Client: An arginine sits in a loop of the site on my target, a YbbR-like domain-containing protein from a Deltaproteobacteria bacterium. What does a nanobody need there?

Target: MEVVVTFEEEQITRQFEQVEVRAKDFKGAYTVSPQSVAIRLSGPKSMVEKLRLTLENVYLNLKGMSAGEHSVALLFNLPPEVKVLEQKPQRFRVRITKPSE

Starting nanobody: QVQLQESGGGLVQAGGSLRVSCAASGRTSSINDMAWFRQAPGKEREFLAAMTWGGSTYYGDSVRGRFTISRDYAKNSVDLQLDGLRPEDTAVYYCAARTYYSNEYPASYFSYWGQGTQVTVSS

Predicted complex (target, then binder):
Amino acid sequence: MEVVVTFEEEQITRQFEQVEVRAKDFKGAYTVSPQSVAIRLSGPKSMVEKLRLTLENVYLNLKGMSAGEHSVALLFNLPPEVKVLEQKPQRFRVRITKPSE
Amino acid sequence: QVQLQESGGGLVQAGGSLRVSCAASGRTSSINDMAWFRQAPGKEREFLAAMTWGGSTYYGDSVRGRFTISRDYAKNSVDLQLDGLRPEDTAVYYCAARTYYSNEYPASYFSYWGQGTQVTVSS
């Protein structure tokens, strides 16, 4: 008979105000409104305490979109242990003036 | 309208350091990206570094690791720290700005330009 002992890491919550909203890998030109998003995350202290949200973690995908206005949702690339508790706003008005090829 | 003014250029010995600064005035709330370019005689303007309004930074390949873009909130400026300077870094250094986003940094994507500041690196 074996006994498995597991240790759970402390979970913390962090609020990120005014996170910059930008497209990832989009070579065209665009504007976005609003230009920032407020995000609340939770997860293990080791993952969240010193986390910086960058274009790798939080972004828009504009690939294949034509010139004009679009309503676009954010995409996240975070470890599965990190949860997005809140996001304000949910969608962004993007105007594409020069599409990508 | 946005006006840009560079400062901090000069003469420096190879291996030395220099800090160039860019002050923006006018309708600065419309600026989304600020960037540094340089132009050596007979060459096209070369992208060096950019900073977004949110503080993200991007660098050209030729200067990665040697140059650092930063914001000086006390001076309300976007600065470029030039380290490990070599004679081939001799150029006019230009500050530029644009009011839209892109992940590409050709000079043609920037609408506002300063007059430039000369950096000369002696051997």
């Amino acid at each position: 008979m074996e006994v498995v002992v597991t240790f759970e890491e402390e979970q913390i919550t962090r609020q990120f105000e005014q996170v910059e909203v930008r497209a990832k890998d989009f070579k065209g030109a665009y504007t976005v409104s609003p230009q920032s998003v407020a995000i609340r995350l939770s997860g293990p202290k080791s993952m969240v305490e010193k986390l910086r949200l960058t274009l790798e973690n939080v972004y828009l995908n504009l690939k294949g979109m034509s010139a004009g206005e679009h309503s676009v949702a954010l995409l996240f690339n975070l470890p599965p242990e990190v949860k997005v508790l809140e996001q304000k706003p949910q969608r962004f008005r993007v105007r594409i003036t020069k599409p990508s090829e | 309208q946005v006006q840009l003014q560079e400062s901090g250029g000069g003469l420096v010995q190879a291996g030395g350091s220099l800090r160039v600064s860019c002050a923006a005035s006018g309708r600065t709330s419309s600026i989304n990206d600020m960037a540094w370019f340089r132009q050596a005689p007979g060459k096209e303007r070369e992208f060096l570094a950019a900073m977004t309004w949110g503080g993200s930074t991007y660098y050209g390949d030729s200067v990665r690791g040697r140059f650092t873009i930063s914001r000086d909130y006390a001076k309300n400026s976007v600065d470029l720290q030039l380290d490990g300077l070599r004679p081939e870094d001799t150029a006019v250094y230009y500050c530029a700005a644009r009011t839209y986003y892109s992940n590409e940094y050709p000079a043609s994507y920037f609408s506002y330009w300063g007059q430039g500041t000369q950096v000369t690196v002696s051997s």

Consultant: That is target R22, which starts out salt-bridged to binder D33. Every structure and binding effect here is predicted, not measured. Numbering runs sequentially along each chain, without an antibody scheme.

Client: What does Y101->M do in the binder's CDR3?

Consultant: The tyrosine rests against target R22, Y30 and V32 and hydrogen-bonds to Q35. Computed binding goes up sharply, making this candidate the running best. Methionine packs against all four and keeps the backbone bond to target Y30. Its flexibility may ease the fit.

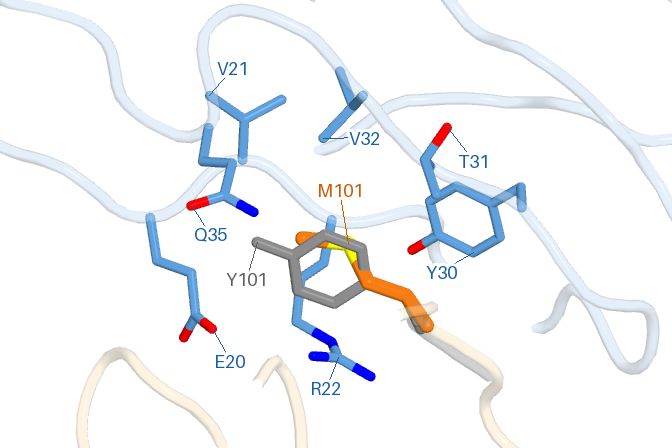
Y101->M near target R22, Y30 and V32, with the old side chain gray, the new orange and the target blue. Dashes in these pictures mark polar contacts in a single prediction; the discussion ignores those that don't recur across predictions.

Client: And adding N32->T with Y100->L?

Consultant: In CDR1, N32 grazes target Q35; in CDR3, Y100 leans on target A29. Predicted affinity rises, and both edits carry forward. Threonine brushes target R22 and Q35 while leucine stays on A29, contacts too similar to explain the gain.

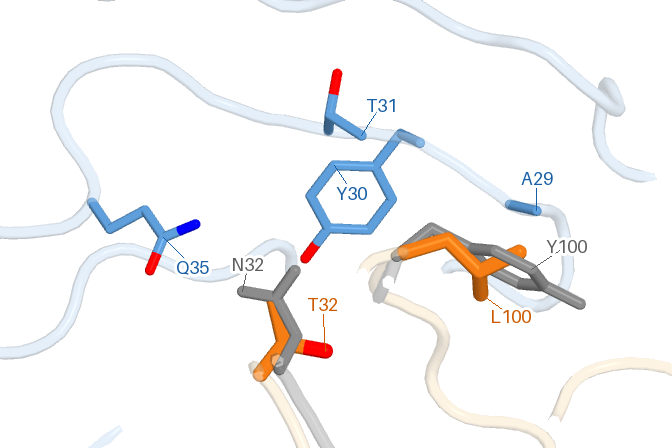
N32->T and Y100->L near target A29 and Q35.

Client: What about M101->K with Y109->Q?

Consultant: M101 lies against target R22, Y30, V32 and Q35, and CDR3's Y109 against target K98. The pair is predicted to be harmless, and the running best stands. Lysine keeps most of the packing and bonds to target V21's backbone; glutamine skims target A29.

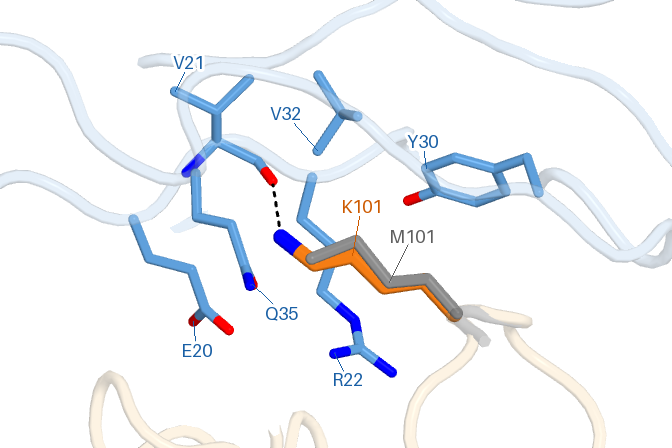
M101->K among target V21, R22, Y30 and V32.

Client: And D33->K in CDR1?

Consultant: The aspartate pairs with target R22. The modelled interaction gets much weaker. No reliable pose emerges, plausibly because a positive charge now faces the arginine.

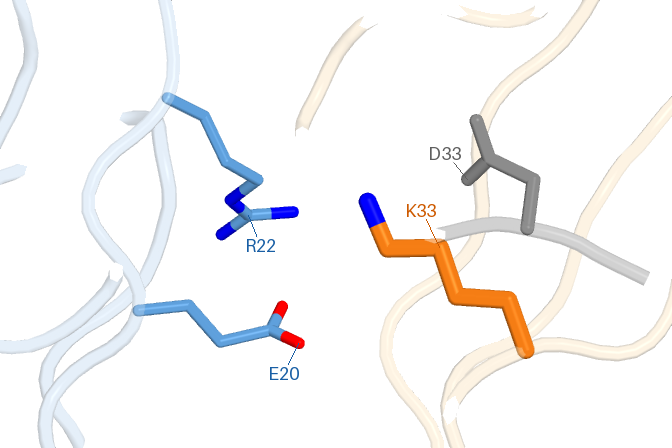
D33->K beside target E20 and R22.

Client: How do S102->G and N103->W fare in CDR3?

Consultant: S102 hydrogen-bonds to the backbone of target K27 and G28, and N103 to that of target F26. Predicted affinity falls steeply. Tryptophan reaches target K24, D25 and L55, but glycine lacks serine's bonds. The lost hydroxyl or the added bulk could be responsible.

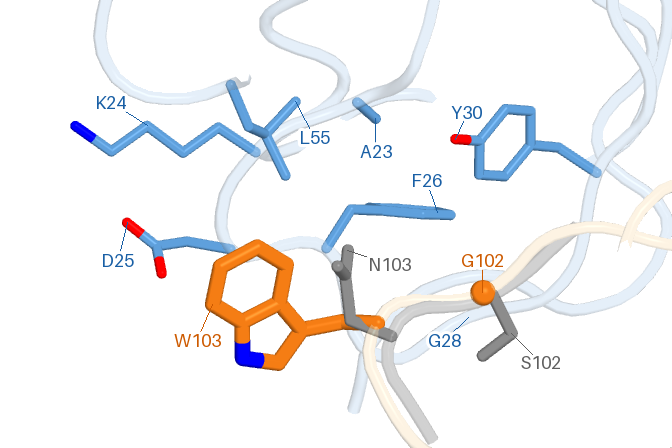
S102->G and N103->W near target D25, F26, G28 and L55.

Client: Suppose S102->G comes with D33->M?

Consultant: The old residues hold the target's K27–G28 backbone and R22, respectively. Computed binding drops a long way. The pose is uncertain, perhaps because both polar anchors are gone.

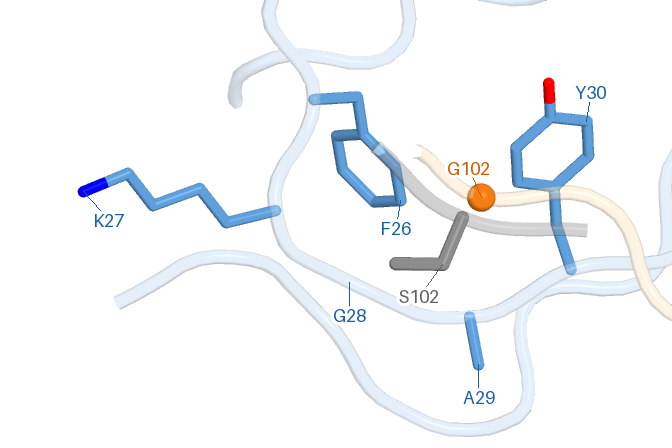
S102->G beside target K27 and G28.

Client: What of D33->G with W53->Y?

Consultant: D33 meets target R22, while CDR2's W53 bonds to target E20 and covers Q35 and S36. This candidate is predicted to be harmful. Glycine makes no lasting contact and tyrosine only grazes target Q18 and E20, so either loss may matter.

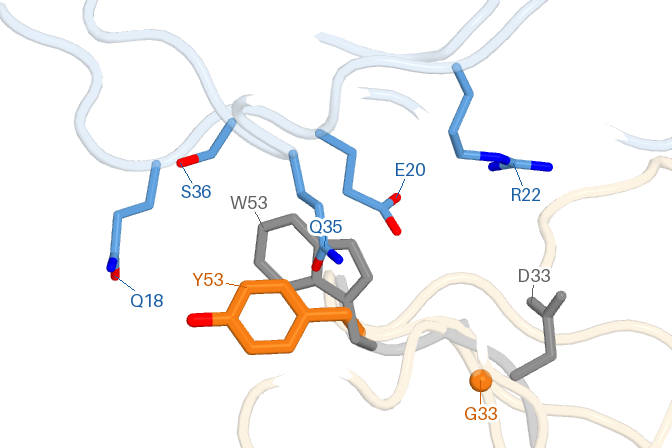
D33->G and W53->Y near target E20, R22, Q35 and S36.

Client: And D33->M with S102->P?

Consultant: Again, the originals bond to target R22, K27 and G28. Predicted affinity falls heavily. The binder has no dependable placement; neither replacement can supply the old side-chain bonds, and proline may also distort the loop.

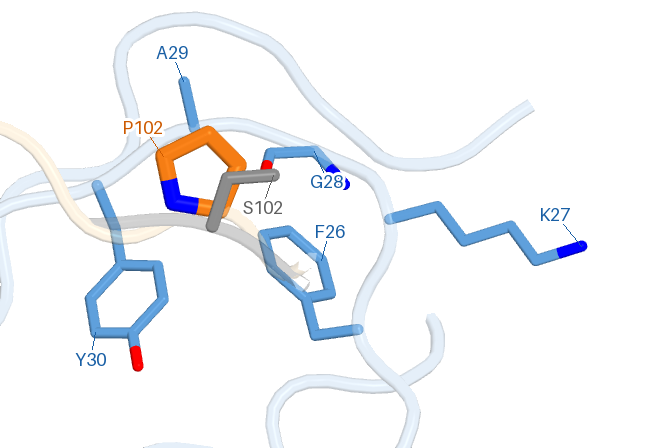
S102->P, laid onto the earlier design's pose, near target K27 and G28.

Client: How about D33->Q with N103->M?

Consultant: D33 pairs with target R22, and N103 bonds to target F26. The modelled interaction gets far weaker. Glutamine finds no stable partner, while methionine lies along target D25, F26 and K27 without the backbone bond. Packing may be a poor substitute for those polar links.

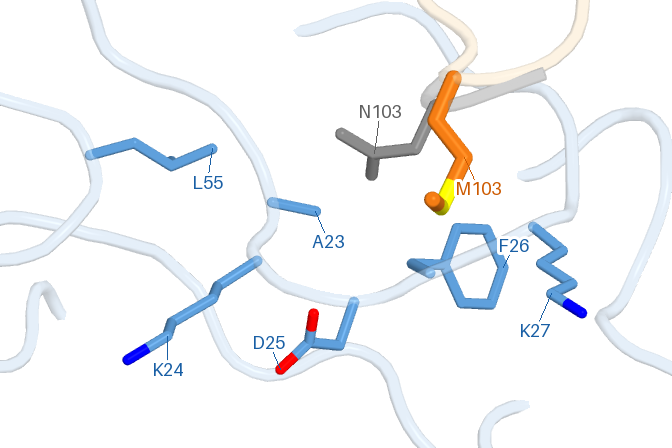
N103->M near target D25, F26 and K27.

Client: And D33->P alone?

Consultant: This replaces the same partner of target R22. Computed binding goes down sharply. Proline holds no steady contact, and binder Y58 and N103 bond to the arginine instead, apparently without making up for the charge pair. Proline could also disturb the backbone.

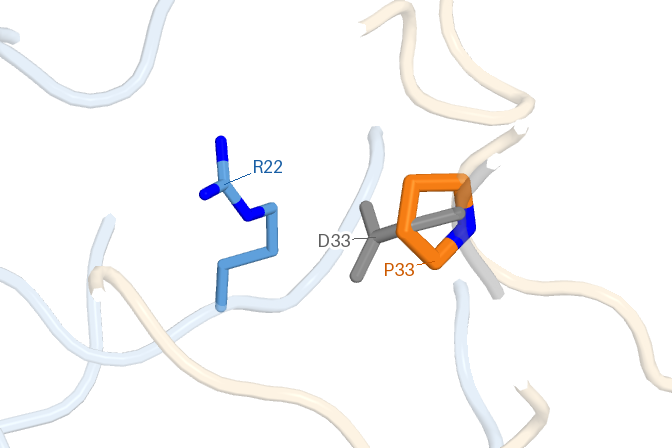
D33->P beside target R22.

Client: What happens with M101->Y and N103->A?

Consultant: M101 contacts target R22, Y30, V32 and Q35; N103 bonds to target F26 through backbone and side chain. Predicted affinity rises, giving a new running best. Tyrosine regains its bond to target Q35, and alanine nestles against target D25 and F26, keeping the backbone bond. Since methionine beats tyrosine earlier, alanine may be the helpful edit, though it is not isolated.

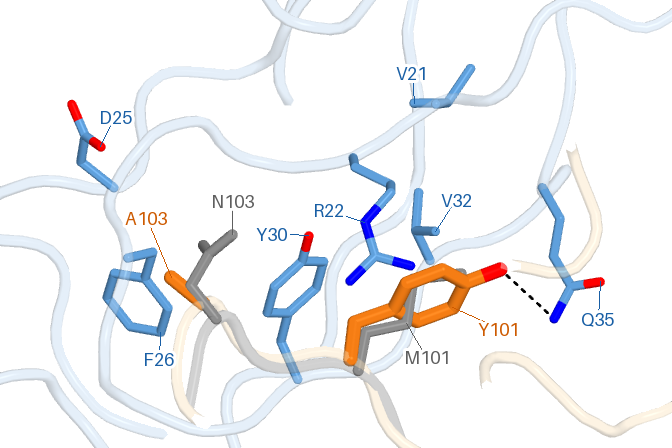
M101->Y and N103->A near target D25, F26, Y30 and Q35.

Client: From there, W53->H with A103->N?

Consultant: W53 spans target E20, Q35 and S36, and A103 touches target D25 and F26. Together the edits are predicted to be very harmful. Histidine merely packs against target E20. Asparagine bonds to target A23 and F26 but loses the backbone-to-backbone link. Both losses may contribute.

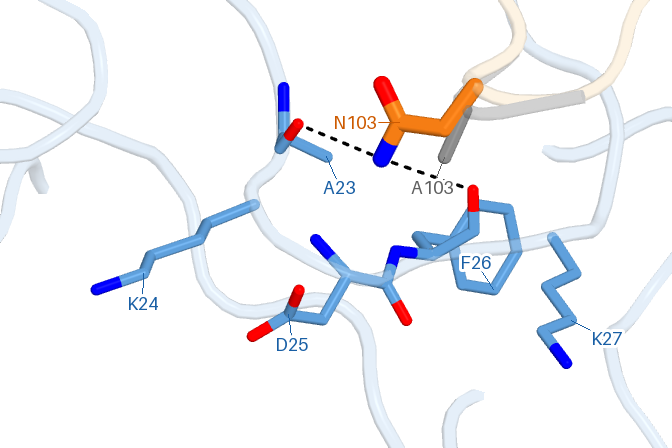
A103->N near target A23, D25 and F26.

Client: And S56->T with Y58->F in CDR2?

Consultant: They lightly touch target E20 and L55, respectively. Computed binding holds about level, so neither edit is kept. The new contacts are equally faint, suggesting peripheral positions.

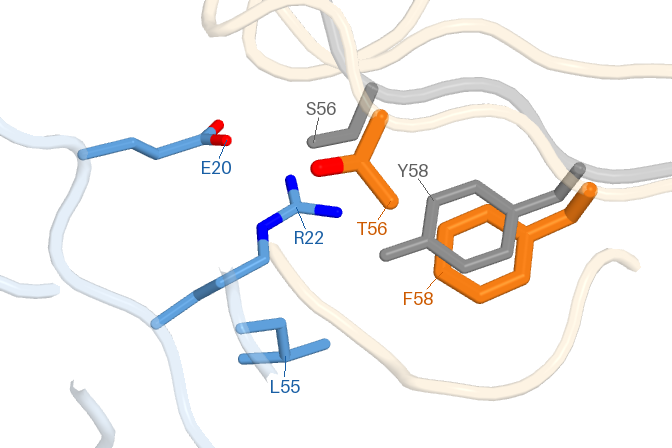
S56->T and Y58->F near target E20, R22 and L55.

Client: What about S102->H with Y109->R?

Consultant: S102 bonds to target R22, K27 and G28; Y109 bonds to target K27 and rests on K98. The modelled interaction weakens greatly. Histidine only packs against target A29, arginine sits near the positive target K98, and binder D33 loses its salt bridge. Crowding and repulsion are both plausible.

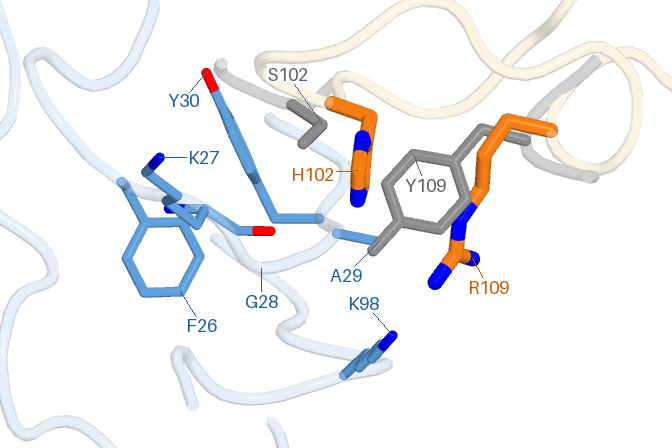
S102->H and Y109->R near target K27, A29 and K98.

Client: And S102->M by itself?

Consultant: Serine's hydroxyl holds the target's K27–G28 backbone. Predicted affinity falls sharply. Methionine hardly reaches those residues, and binder A103 loses target D25 and F26, although binder E104 gains a salt bridge to target K27. A small polar residue probably seats this loop.

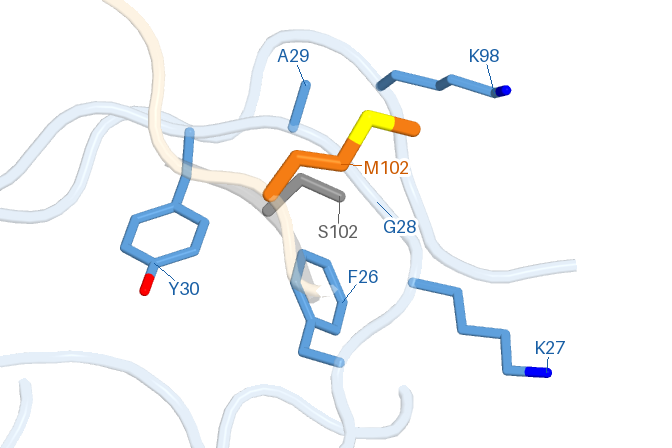
S102->M near target F26, K27 and G28.

Client: How does W53->H do with A103->K?

Consultant: W53 covers target E20, Q35 and S36; A103 meets target D25 and F26. Computed binding is about unchanged, and the running best stays. Histidine contacts target E20 and bonds to Q35's backbone, while lysine scarcely engages. Binder D33 loses target R22, but binder S56 and Y58 bond to it, perhaps compensating. Histidine alone therefore seems insufficient to explain the drop with A103->N.

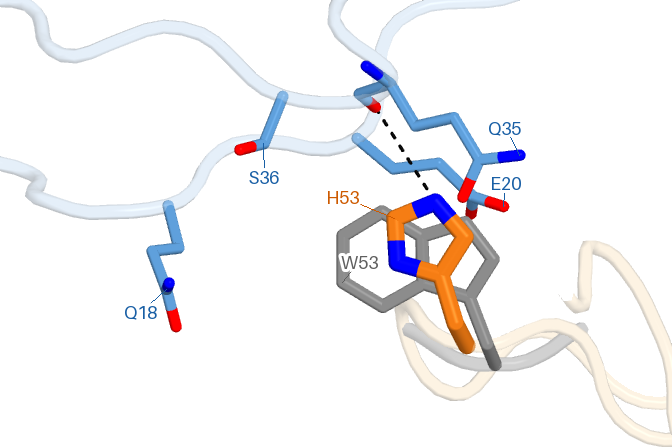
W53->H near target E20, Q35 and S36.

Client: And Y101->S?

Consultant: The tyrosine lies against target R22, Y30, V32 and Q35. The edit is predicted to be harmless, but is not kept. Serine retains packing and the backbone bond with target Y30, and binder L100 regains target A29. Every residue tried at 101 makes that bond, so it may matter more than the ring.

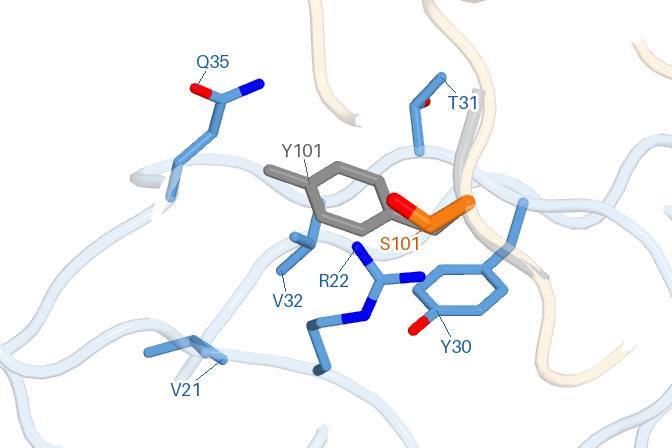
Y101->S near target R22, Y30, V32 and Q35.

Client: Which design is best overall?

Consultant: The one carrying N32->T, Y100->L and N103->A, with tyrosine restored at 101. Its predicted binding is far stronger than the start's, with a confidently modelled interface.

Final nanobody: QVQLQESGGGLVQAGGSLRVSCAASGRTSSITDMAWFRQAPGKEREFLAAMTWGGSTYYGDSVRGRFTISRDYAKNSVDLQLDGLRPEDTAVYYCAARTLYSAEYPASYFSYWGQGTQVTVSS

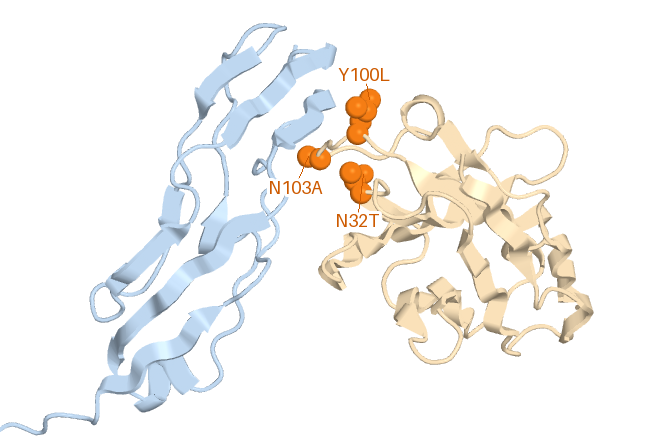
The final complex, with the target pale blue, the binder pale orange and side chains differing from the start as orange spheres.

Client: So what does this target want?

Consultant: The predictions favor aspartate at binder position 33, facing target R22, and serine at 102, bonding to the target's K27–G28 backbone. Alanine suits 103, preserving backbone pairing with target F26. Position 101 pairs with target Y30 and accepts varied side chains, with preferences that seem to depend on its neighbours. Tryptophan at 53 covers target E20, Q35 and S36, though histidine passes in one combination.

They argue against replacing binder D33 or S102, since every candidate doing so loses predicted affinity. Less certainly, because these edits come paired, they disfavor tryptophan or methionine at 103 and arginine at 109, beside target K98.